# Redesigning an antibody against a DUF4287 protein

The target is a DUF4287 domain-containing protein from the FCB group.

Target sequence: MDPLSMEKAMLNNMFEKTGKNIEDWLVLINSCNFFKHGEIVKYLKTKYSLTHGYANLIARKYLANN

Starting antibody Fv, numbered sequentially along each chain: VH: EVKLVESGGGLVQPGGSLSLSCAASGFTFDEYHMTWVRQPPGKALEWLALIMDEDHGETTEYSASVKGRFTISRDNSQSILYLQMNALRAEDSATYYCTRGDFFASTAAYWGQGTTLTVSS VL: DIQMTQSPASLSVSVGETVTITCRATKNIRAFGAWYQQKQGRSPQLLVYAASRLVDGVPSRFSGSGSGTQFSLRINSLQSEDFGNYYCQHAYRYPRTFGGGTKLEIK

Co-folded model of the target and the binder:
Amino acid sequence: MDPLSMEKAMLNNMFEKTGKNIEDWLVLINSCNFFKHGEIVKYLKTKYSLTHGYANLIARKYLANN
Amino acid sequence: EVKLVESGGGLVQPGGSLSLSCAASGFTFDEYHMTWVRQPPGKALEWLALIMDEDHGETTEYSASVKGRFTISRDNSQSILYLQMNALRAEDSATYYCTRGDFFASTAAYWGQGTTLTVSS
Amino acid sequence: DIQMTQSPASLSVSVGETVTITCRATKNIRAFGAWYQQKQGRSPQLLVYAASRLVDGVPSRFSGSGSGTQFSLRINSLQSEDFGNYYCQHAYRYPRTFGGGTKLEIK
């Protein structure tokens, strides 16, 4: 599966796998005043027990210039 | 019921100091970011200061207009938010609102009634 | 710091009309725009967050839209209780600045 297809599958499964959709994760992370990828990943893994894959995806989506 | 009650406003001379407080009830105070917003009479809302929740180390942010003169702080055991205001100027005259950083801590969903500061020569 | 330029500063309109209020951010704020209503003598009330999400209890005649640097609040079929002041705010980074406000008056 190519990277774009994997990302789409993760976004589609995000609510089932993590309890929130991507938009709600982005709103949550925005409130935390993080500026770096590593901070976001560590926070999501530590506080919300997310897998590294989902934590990375959320961090990348938050920090992207879109 | 979430309740925020500001107090401590009054009349102060330029260069003076005043401390505002906000009594919070109806929620677990230490779990929420807290914010001060002011509104000069007949003018727009102005965001002033943030203090983050306990999980985020209670770090602070300030608008450029008040940085260095105002200090936000919180007493989580008493559920009170504070704003210490020093070197007051006429342009600081306003109604001051306490707000809770709610709904993913992104926007101010709960507001107090406000307390009014007048700085006059 | 990100500034929000809100327009118009005032509107004089009749009940039943549709109005649109706009805000422009000086930097990309993604979808992190919010709208507040303030009636005279009252504290502000949040209407819209995350650009388009209505707070529970806000009438469906209100709608928010936008992303990036352009945001709008639309009020369809204005009611007498809708007159007052409206403010946008970005909620992306700190400080979370407000727009200059729009006074919505009955004609």

All structures and outcomes here are computed predictions, not measurements.

## Trial 1: light-chain F32N/R53D

Q: What's the likely effect of light-chain F32N/R53D?

A: A predicted loss in binding. In the starting design, light-chain Phe32 rests against target Leu26, Val27, Asn30 and Tyr62, while light-chain Arg53 forms a salt bridge with target Asp24. The variant has no reliably predicted pose. Lost hydrophobic packing and charge repulsion are both plausible causes.

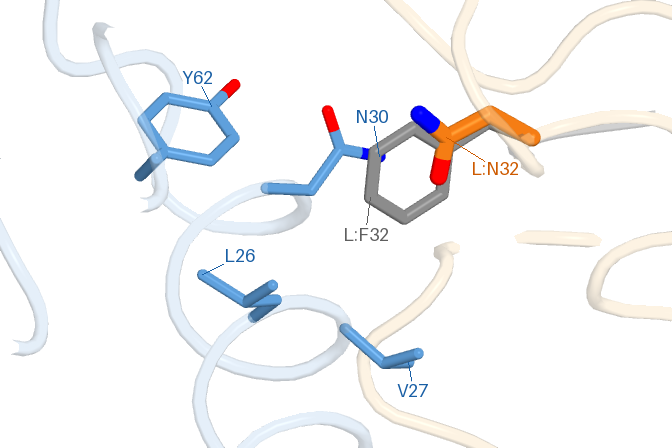
Light-chain F32N, overlaid on the earlier pose, with the old side chain gray, the new one orange and target Leu26, Val27, Asn30 and Tyr62 blue. Only one of the repeated predictions is pictured each time, with dashes for its possible hydrogen bonds; the text follows the consensus of the predictions, so the two can differ.

## Trial 2: heavy-chain A105R, light-chain Y94R

Q: Is the interaction likely to be reinforced by heavy-chain A105R with light-chain Y94R?

A: No, likely undermined. Heavy-chain Ala105 only grazes target Ser31, whereas light-chain Tyr94 lies against target Asn33. With two long, charged arginines instead, the antibody cannot be placed with confidence. Either substitution could be responsible.

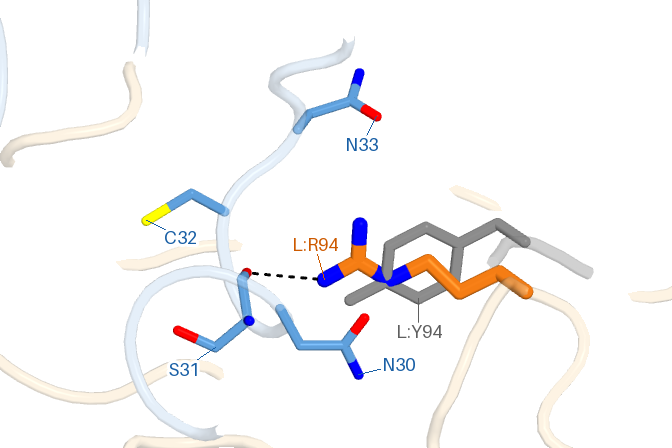
Light-chain Y94R beside target Asn30, Ser31, Cys32 and Asn33.

## Trial 3: light-chain F32L

Q: Say we engineer F32L into the light chain. Gain, loss, or no real change in binding?

A: A predicted loss, with no dependable pose. Leucine is still hydrophobic, which suggests that the patch formed by target Leu26, Val27, Asn30 and Tyr62 needs the broad, flat ring of phenylalanine.

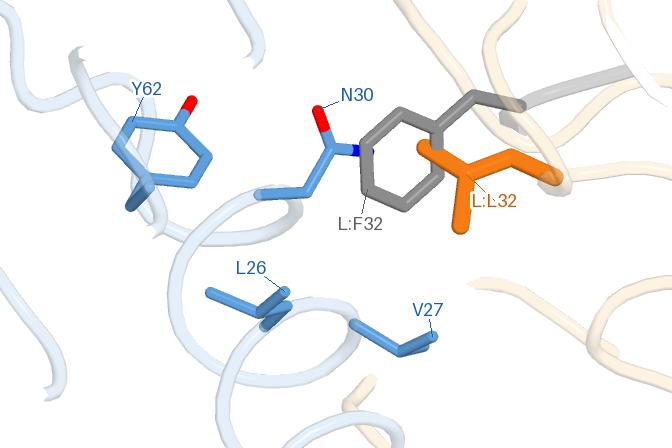
Light-chain F32L with target Leu26, Val27, Asn30 and Tyr62.

## Trial 4: light-chain R53Y

Q: Judge the light-chain R53Y variant: does predicted binding drop?

A: Yes, it drops. Neutral tyrosine cannot reproduce arginine's salt bridge to target Asp24, and the pose becomes uncertain. Positive charge appears to matter here.

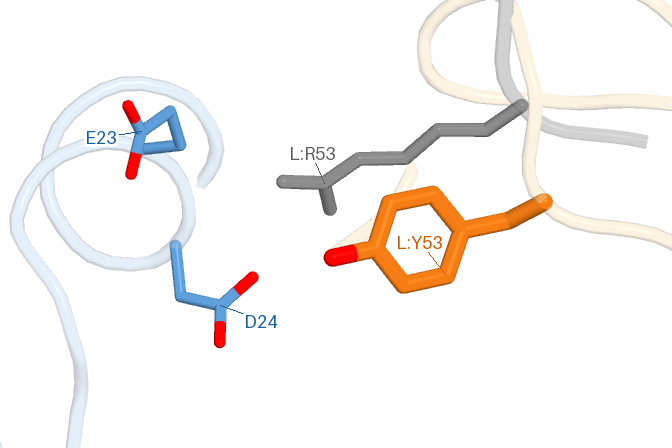
Light-chain R53Y near target Glu23 and Asp24.

## Trial 5: light-chain Y94D

Q: What's the likely effect of light-chain Y94D?

A: Binding is predicted to weaken. The ring that covers target Asn33 gives way to a short carboxylate, and no convincing complex emerges. Losing that ring may also contribute to the result in trial 2.

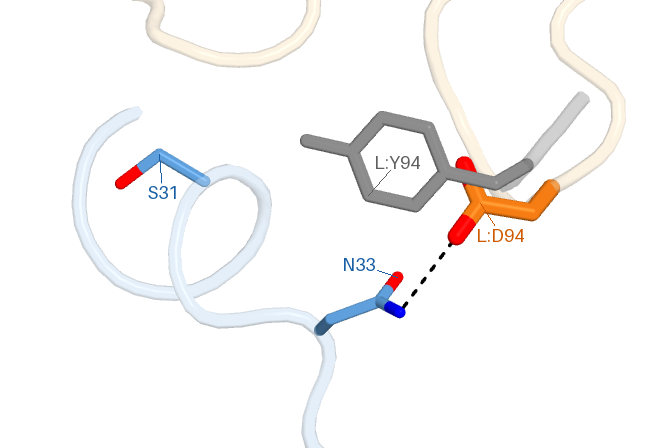
Light-chain Y94D beside target Ser31 and Asn33.

## Trial 6: heavy-chain F104N, light-chain F32I

Q: Is heavy-chain F104N with light-chain F32I likely to reinforce the interaction?

A: No, it likely undermines it. Heavy-chain Phe104 contacts target Asp24, Val27 and Leu28, and light-chain Phe32 meets the same helix. Without both rings, the pose is unresolved. Reduced nonpolar contact is a reasonable explanation, though each substitution's share is unknown.

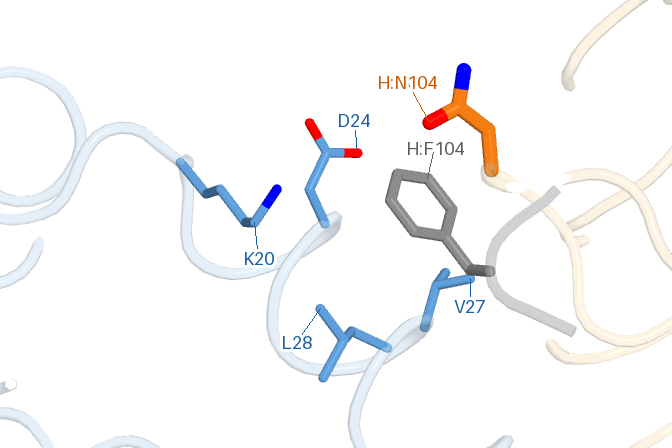
Heavy-chain F104N, overlaid on the earlier pose, with target Lys20, Asp24, Val27 and Leu28.

## Trial 7: light-chain R93L

Q: Say we put R93L into the light chain. Gain, loss, or no real change?

A: A loss in predicted binding. Light-chain Arg93 lies along target Phe35 and hydrogen-bonds to target Tyr62 and the Phe34 backbone. A leucine side chain cannot make such bonds, which may be why the variant has no clear placement.

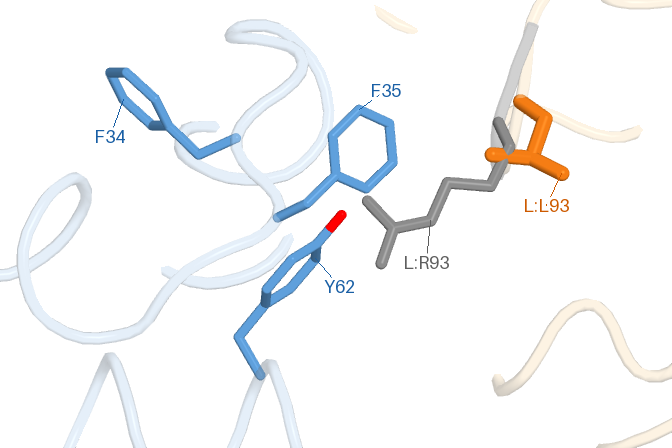
Light-chain R93L with target Phe34, Phe35 and Tyr62.

## Trial 8: light-chain F32L/R53E

Q: Judge light-chain F32L/R53E: does modelled binding drop?

A: Yes, it drops, and the pose is unreliable. Light-chain F32L is already unfavorable alone. Glutamate would also put a negative charge near target Asp24, although any added cost is unclear.

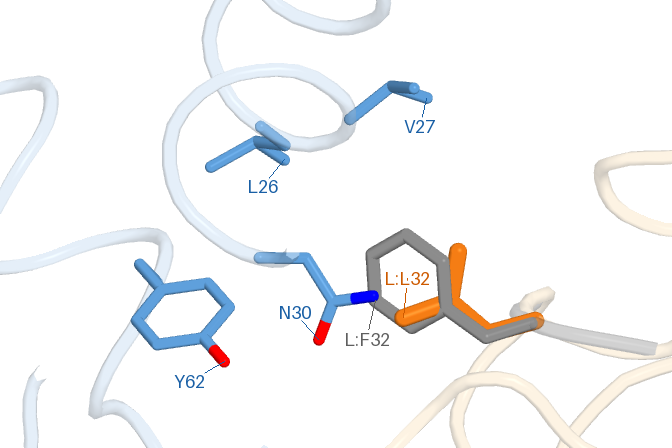
Light-chain F32L, overlaid on the earlier pose, with target Leu26, Val27, Asn30 and Tyr62.

## Trial 9: heavy-chain H56W

Q: What's the likely effect of heavy-chain H56W?

A: An expected loss in binding. Heavy-chain His56 nestles against target Cys32 and Tyr43. Tryptophan yields no trustworthy pose, perhaps because its double ring is too bulky for this spot. The starting design remains the current lead.

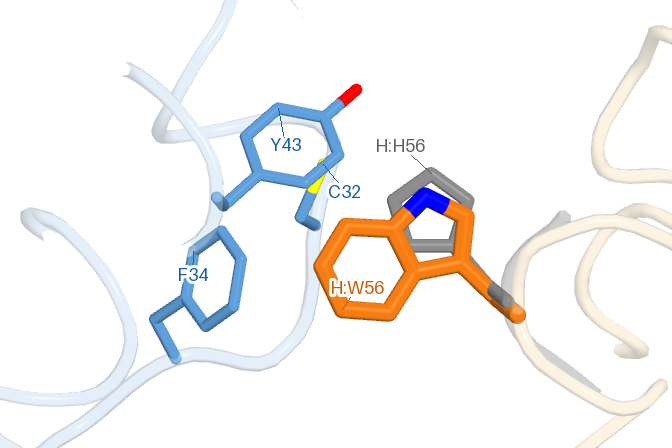
Heavy-chain H56W beside target Cys32, Phe34 and Tyr43.

## Trial 10: heavy-chain G101F, light-chain Y92F

Q: Is the interaction likely to be reinforced by heavy-chain G101F with light-chain Y92F?

A: Yes, likely reinforced by a large margin, and this becomes the current lead. In the CDR-H3 loop, heavy-chain Gly101 has no stable target contact, but its replacement presses against target Ser31. Nearby heavy-chain Phe103 now contacts target Ser31 and Cys32, and takes over from heavy-chain Phe104 in making a backbone hydrogen bond to that serine. Heavy-chain Met52 loses target Cys32, and light-chain Arg30 loses its bond to the target Lys61 backbone.

Light-chain position 92 only brushes target Asn30 and Tyr62 with either ring. That points to a better-seated CDR-H3 as the cause, but neither substitution is tested alone.

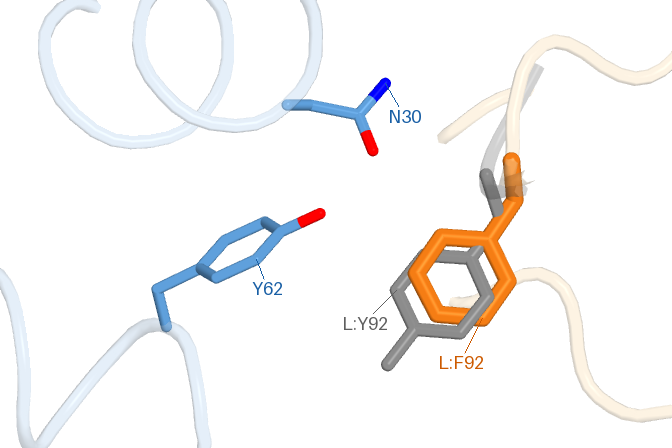
Light-chain Y92F near target Asn30 and Tyr62.

## Trial 11: heavy-chain D102G/F103N

Q: Say we engineer D102G/F103N into the heavy chain. Gain, loss, or no real change?

A: A predicted loss. In the current lead, heavy-chain Asp102 skims target Ser31, while heavy-chain Phe103 engages target Ser31 and Cys32. Neither replacement keeps a lasting contact. Heavy-chain Ser106 also loses its hydrogen bonds to target Ser31, and heavy-chain Phe104 leaves target Leu28, suggesting that the loop as a whole loosens.

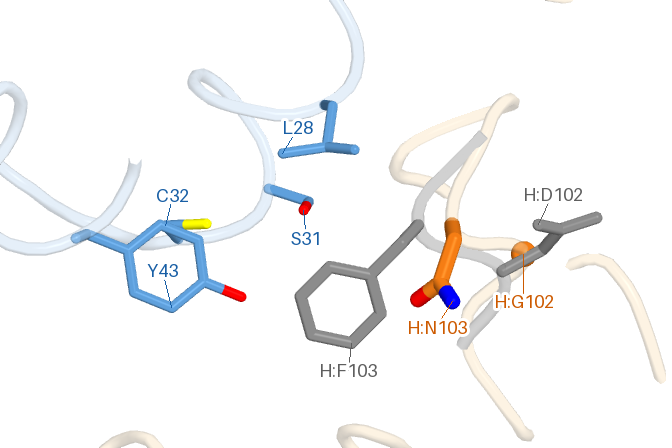
Heavy-chain D102G/F103N with target Leu28, Ser31, Cys32 and Tyr43.

## Trial 12: heavy-chain F103L, light-chain R53K

Q: Judge heavy-chain F103L with light-chain R53K: does predicted binding drop?

A: No, it climbs, and both substitutions join the current lead. Heavy-chain Leu103 keeps the packing and backbone hydrogen bond with target Ser31 while trading target Cys32 for Leu28. Light-chain Lys53 pairs with target Glu23 as well as Asp24, and heavy-chain Phe104 picks up target Tyr48. Both swaps preserve the position's chemistry while changing its shape, and either could improve the fit.

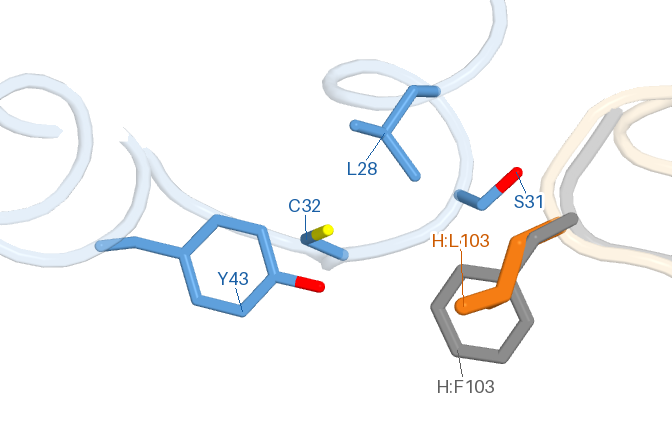
Heavy-chain F103L with target Leu28, Ser31, Cys32 and Tyr43.

## Trial 13: light-chain R93G

Q: What's the likely effect of light-chain R93G?

A: Likely no real change, so the arginine stays. In the current lead, light-chain Arg93 makes only glancing contact with target Asn66, and glycine makes no consistent contact. The contrast with trial 7 suggests that this arginine's value depends on the surrounding interface, or on what replaces it.

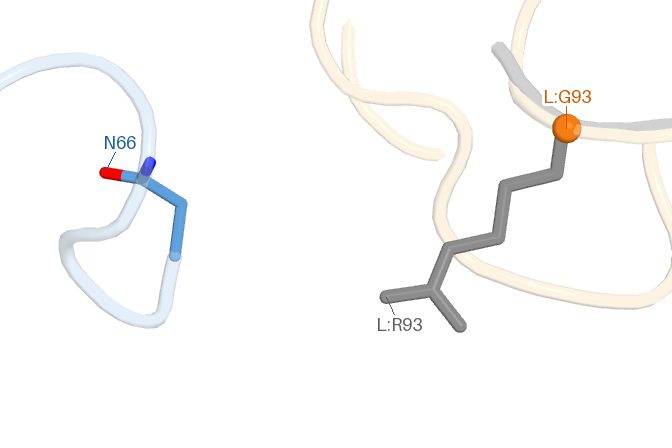
Light-chain R93G near target Asn66.

## Trial 14: heavy-chain S106Y, light-chain R30T

Q: Is heavy-chain S106Y with light-chain R30T likely to reinforce the interaction?

A: No, it likely undermines it severely. Heavy-chain Ser106 hydrogen-bonds to target Asn30 and Ser31. Light-chain Arg30 bonds to the target Tyr62 backbone and leans on target Tyr62 and Asn65. The variant has no credible pose. Tyrosine may crowd a tight polar site, threonine may lack reach, or both.

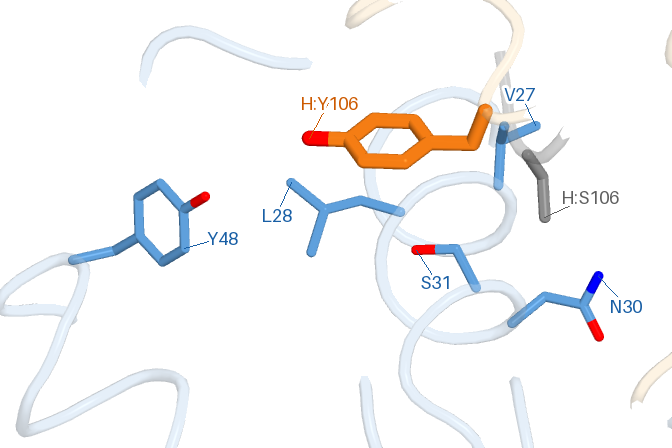
Heavy-chain S106Y with target Val27, Leu28, Asn30, Ser31 and Tyr48.

## Trial 15: heavy-chain A105K

Q: Say we put A105K into the heavy chain. Gain, loss, or no real change?

A: A predicted gain, and the lysine enters the current lead. Like alanine, it only grazes target Val27, and heavy-chain Phe104 loses contact with target Tyr48. The contacts do not explain this improvement.

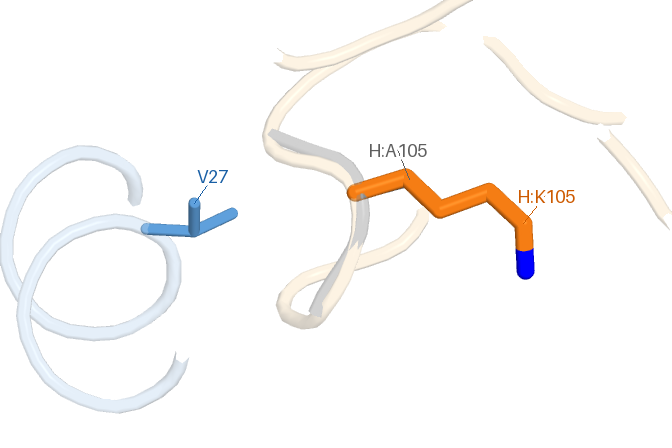
Heavy-chain A105K near target Val27.

## Trial 16: heavy-chain H56Y/F101K

Q: Judge heavy-chain H56Y/F101K: does computed binding drop?

A: Yes, it drops sharply. The substitutions alter both the histidine against target Cys32 and Tyr43 and the phenylalanine against target Ser31, leaving the pose in doubt. Replacing a packed ring with a charge could be costly, but this pair cannot establish that by itself.

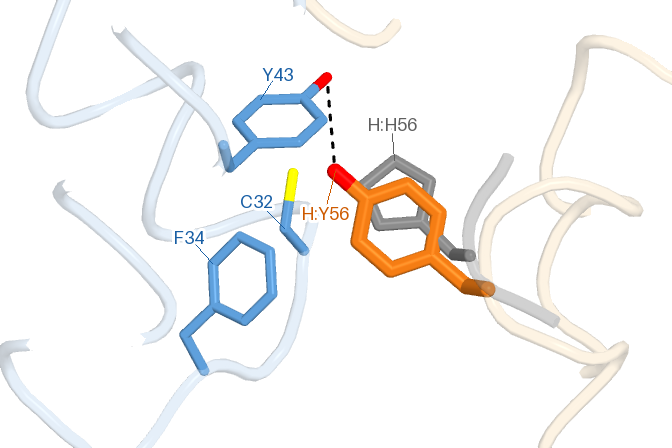
Heavy-chain H56Y beside target Cys32, Phe34 and Tyr43.

## Trial 17: heavy-chain H56Y

Q: What's the likely effect of heavy-chain H56Y alone?

A: A predicted loss in binding. Tyrosine keeps the contacts with target Cys32 and Tyr43, reaches target Phe34 and adds a hydrogen bond to target Tyr43, so the contacts do not account for the decline. The loss is milder than in trial 16, suggesting that heavy-chain F101K does additional harm there.

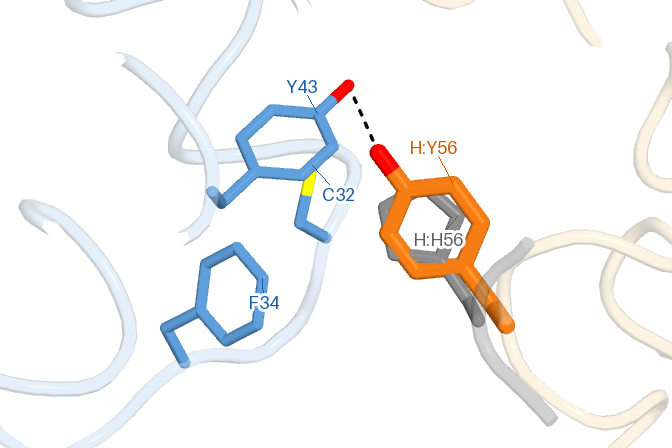
Heavy-chain H56Y with target Cys32, Phe34 and Tyr43.

## Trial 18: light-chain R30V

Q: Is the interaction likely to be reinforced by light-chain R30V?

A: No, likely left as is, and the current lead is unchanged. Valine gives up arginine's hydrogen bond to the target Tyr62 backbone but settles against target Asn65, while light-chain Arg93 gains a hydrogen bond to target Asn66. These changes may offset each other. The tolerance here also hints that heavy-chain S106Y is the larger problem in trial 14.

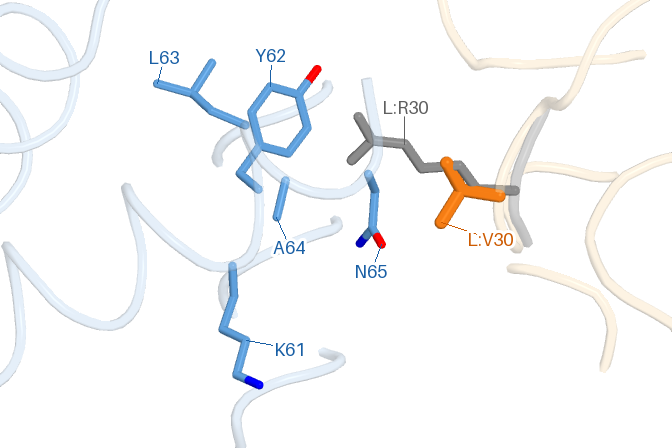
Light-chain R30V beside target Lys61, Tyr62, Leu63, Ala64 and Asn65.

## The final design and what this target favors

The best design comes from trial 15 and carries heavy-chain G101F/F103L/A105K and light-chain R53K/Y92F. It is predicted to bind far better than the starting design, with a confidently modelled interface.

Final sequence: VH: EVKLVESGGGLVQPGGSLSLSCAASGFTFDEYHMTWVRQPPGKALEWLALIMDEDHGETTEYSASVKGRFTISRDNSQSILYLQMNALRAEDSATYYCTRFDLFKSTAAYWGQGTTLTVSS VL: DIQMTQSPASLSVSVGETVTITCRATKNIRAFGAWYQQKQGRSPQLLVYAASKLVDGVPSRFSGSGSGTQFSLRINSLQSEDFGNYYCQHAFRYPRTFGGGTKLEIK

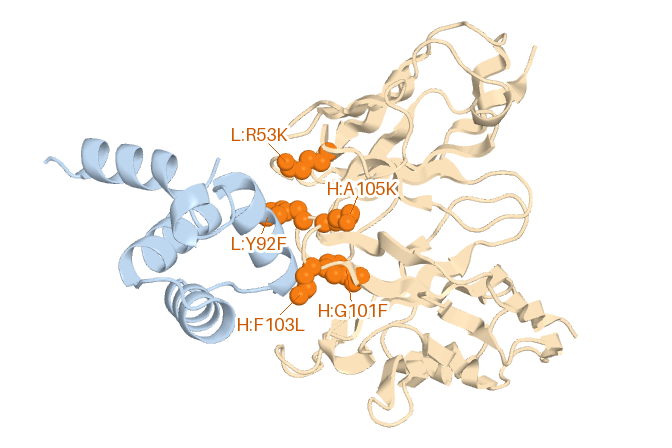
The whole final complex, with the target pale blue, the antibody pale orange and side chains that differ from the start as orange spheres.

The predictions favor close packing along the target helix from Asp24 to Cys32. That means an aromatic ring at light-chain Phe32 and hydrophobic side chains at heavy-chain Phe101, Leu103 and Phe104. Small, polar heavy-chain Ser106 supplies hydrogen bonds to target Asn30 and Ser31. The evidence for these heavy-chain residues comes from paired substitutions, so their individual roles are inferred.

Around that core, the predictions favor a positive charge at light-chain position 53 facing target Asp24, histidine at heavy-chain position 56, and tyrosine at light-chain position 94 against target Asn33. Lysine at heavy-chain position 105 helps for unclear reasons. In later leads, light-chain position 30 tolerates valine and light-chain position 93 tolerates glycine.

The predictions disfavor replacing the interface's aromatic rings with polar or charged side chains, swapping light-chain Phe32 even for leucine, removing the positive charge opposite target Asp24, and placing bulkier rings at heavy-chain position 56 or, probably, 106.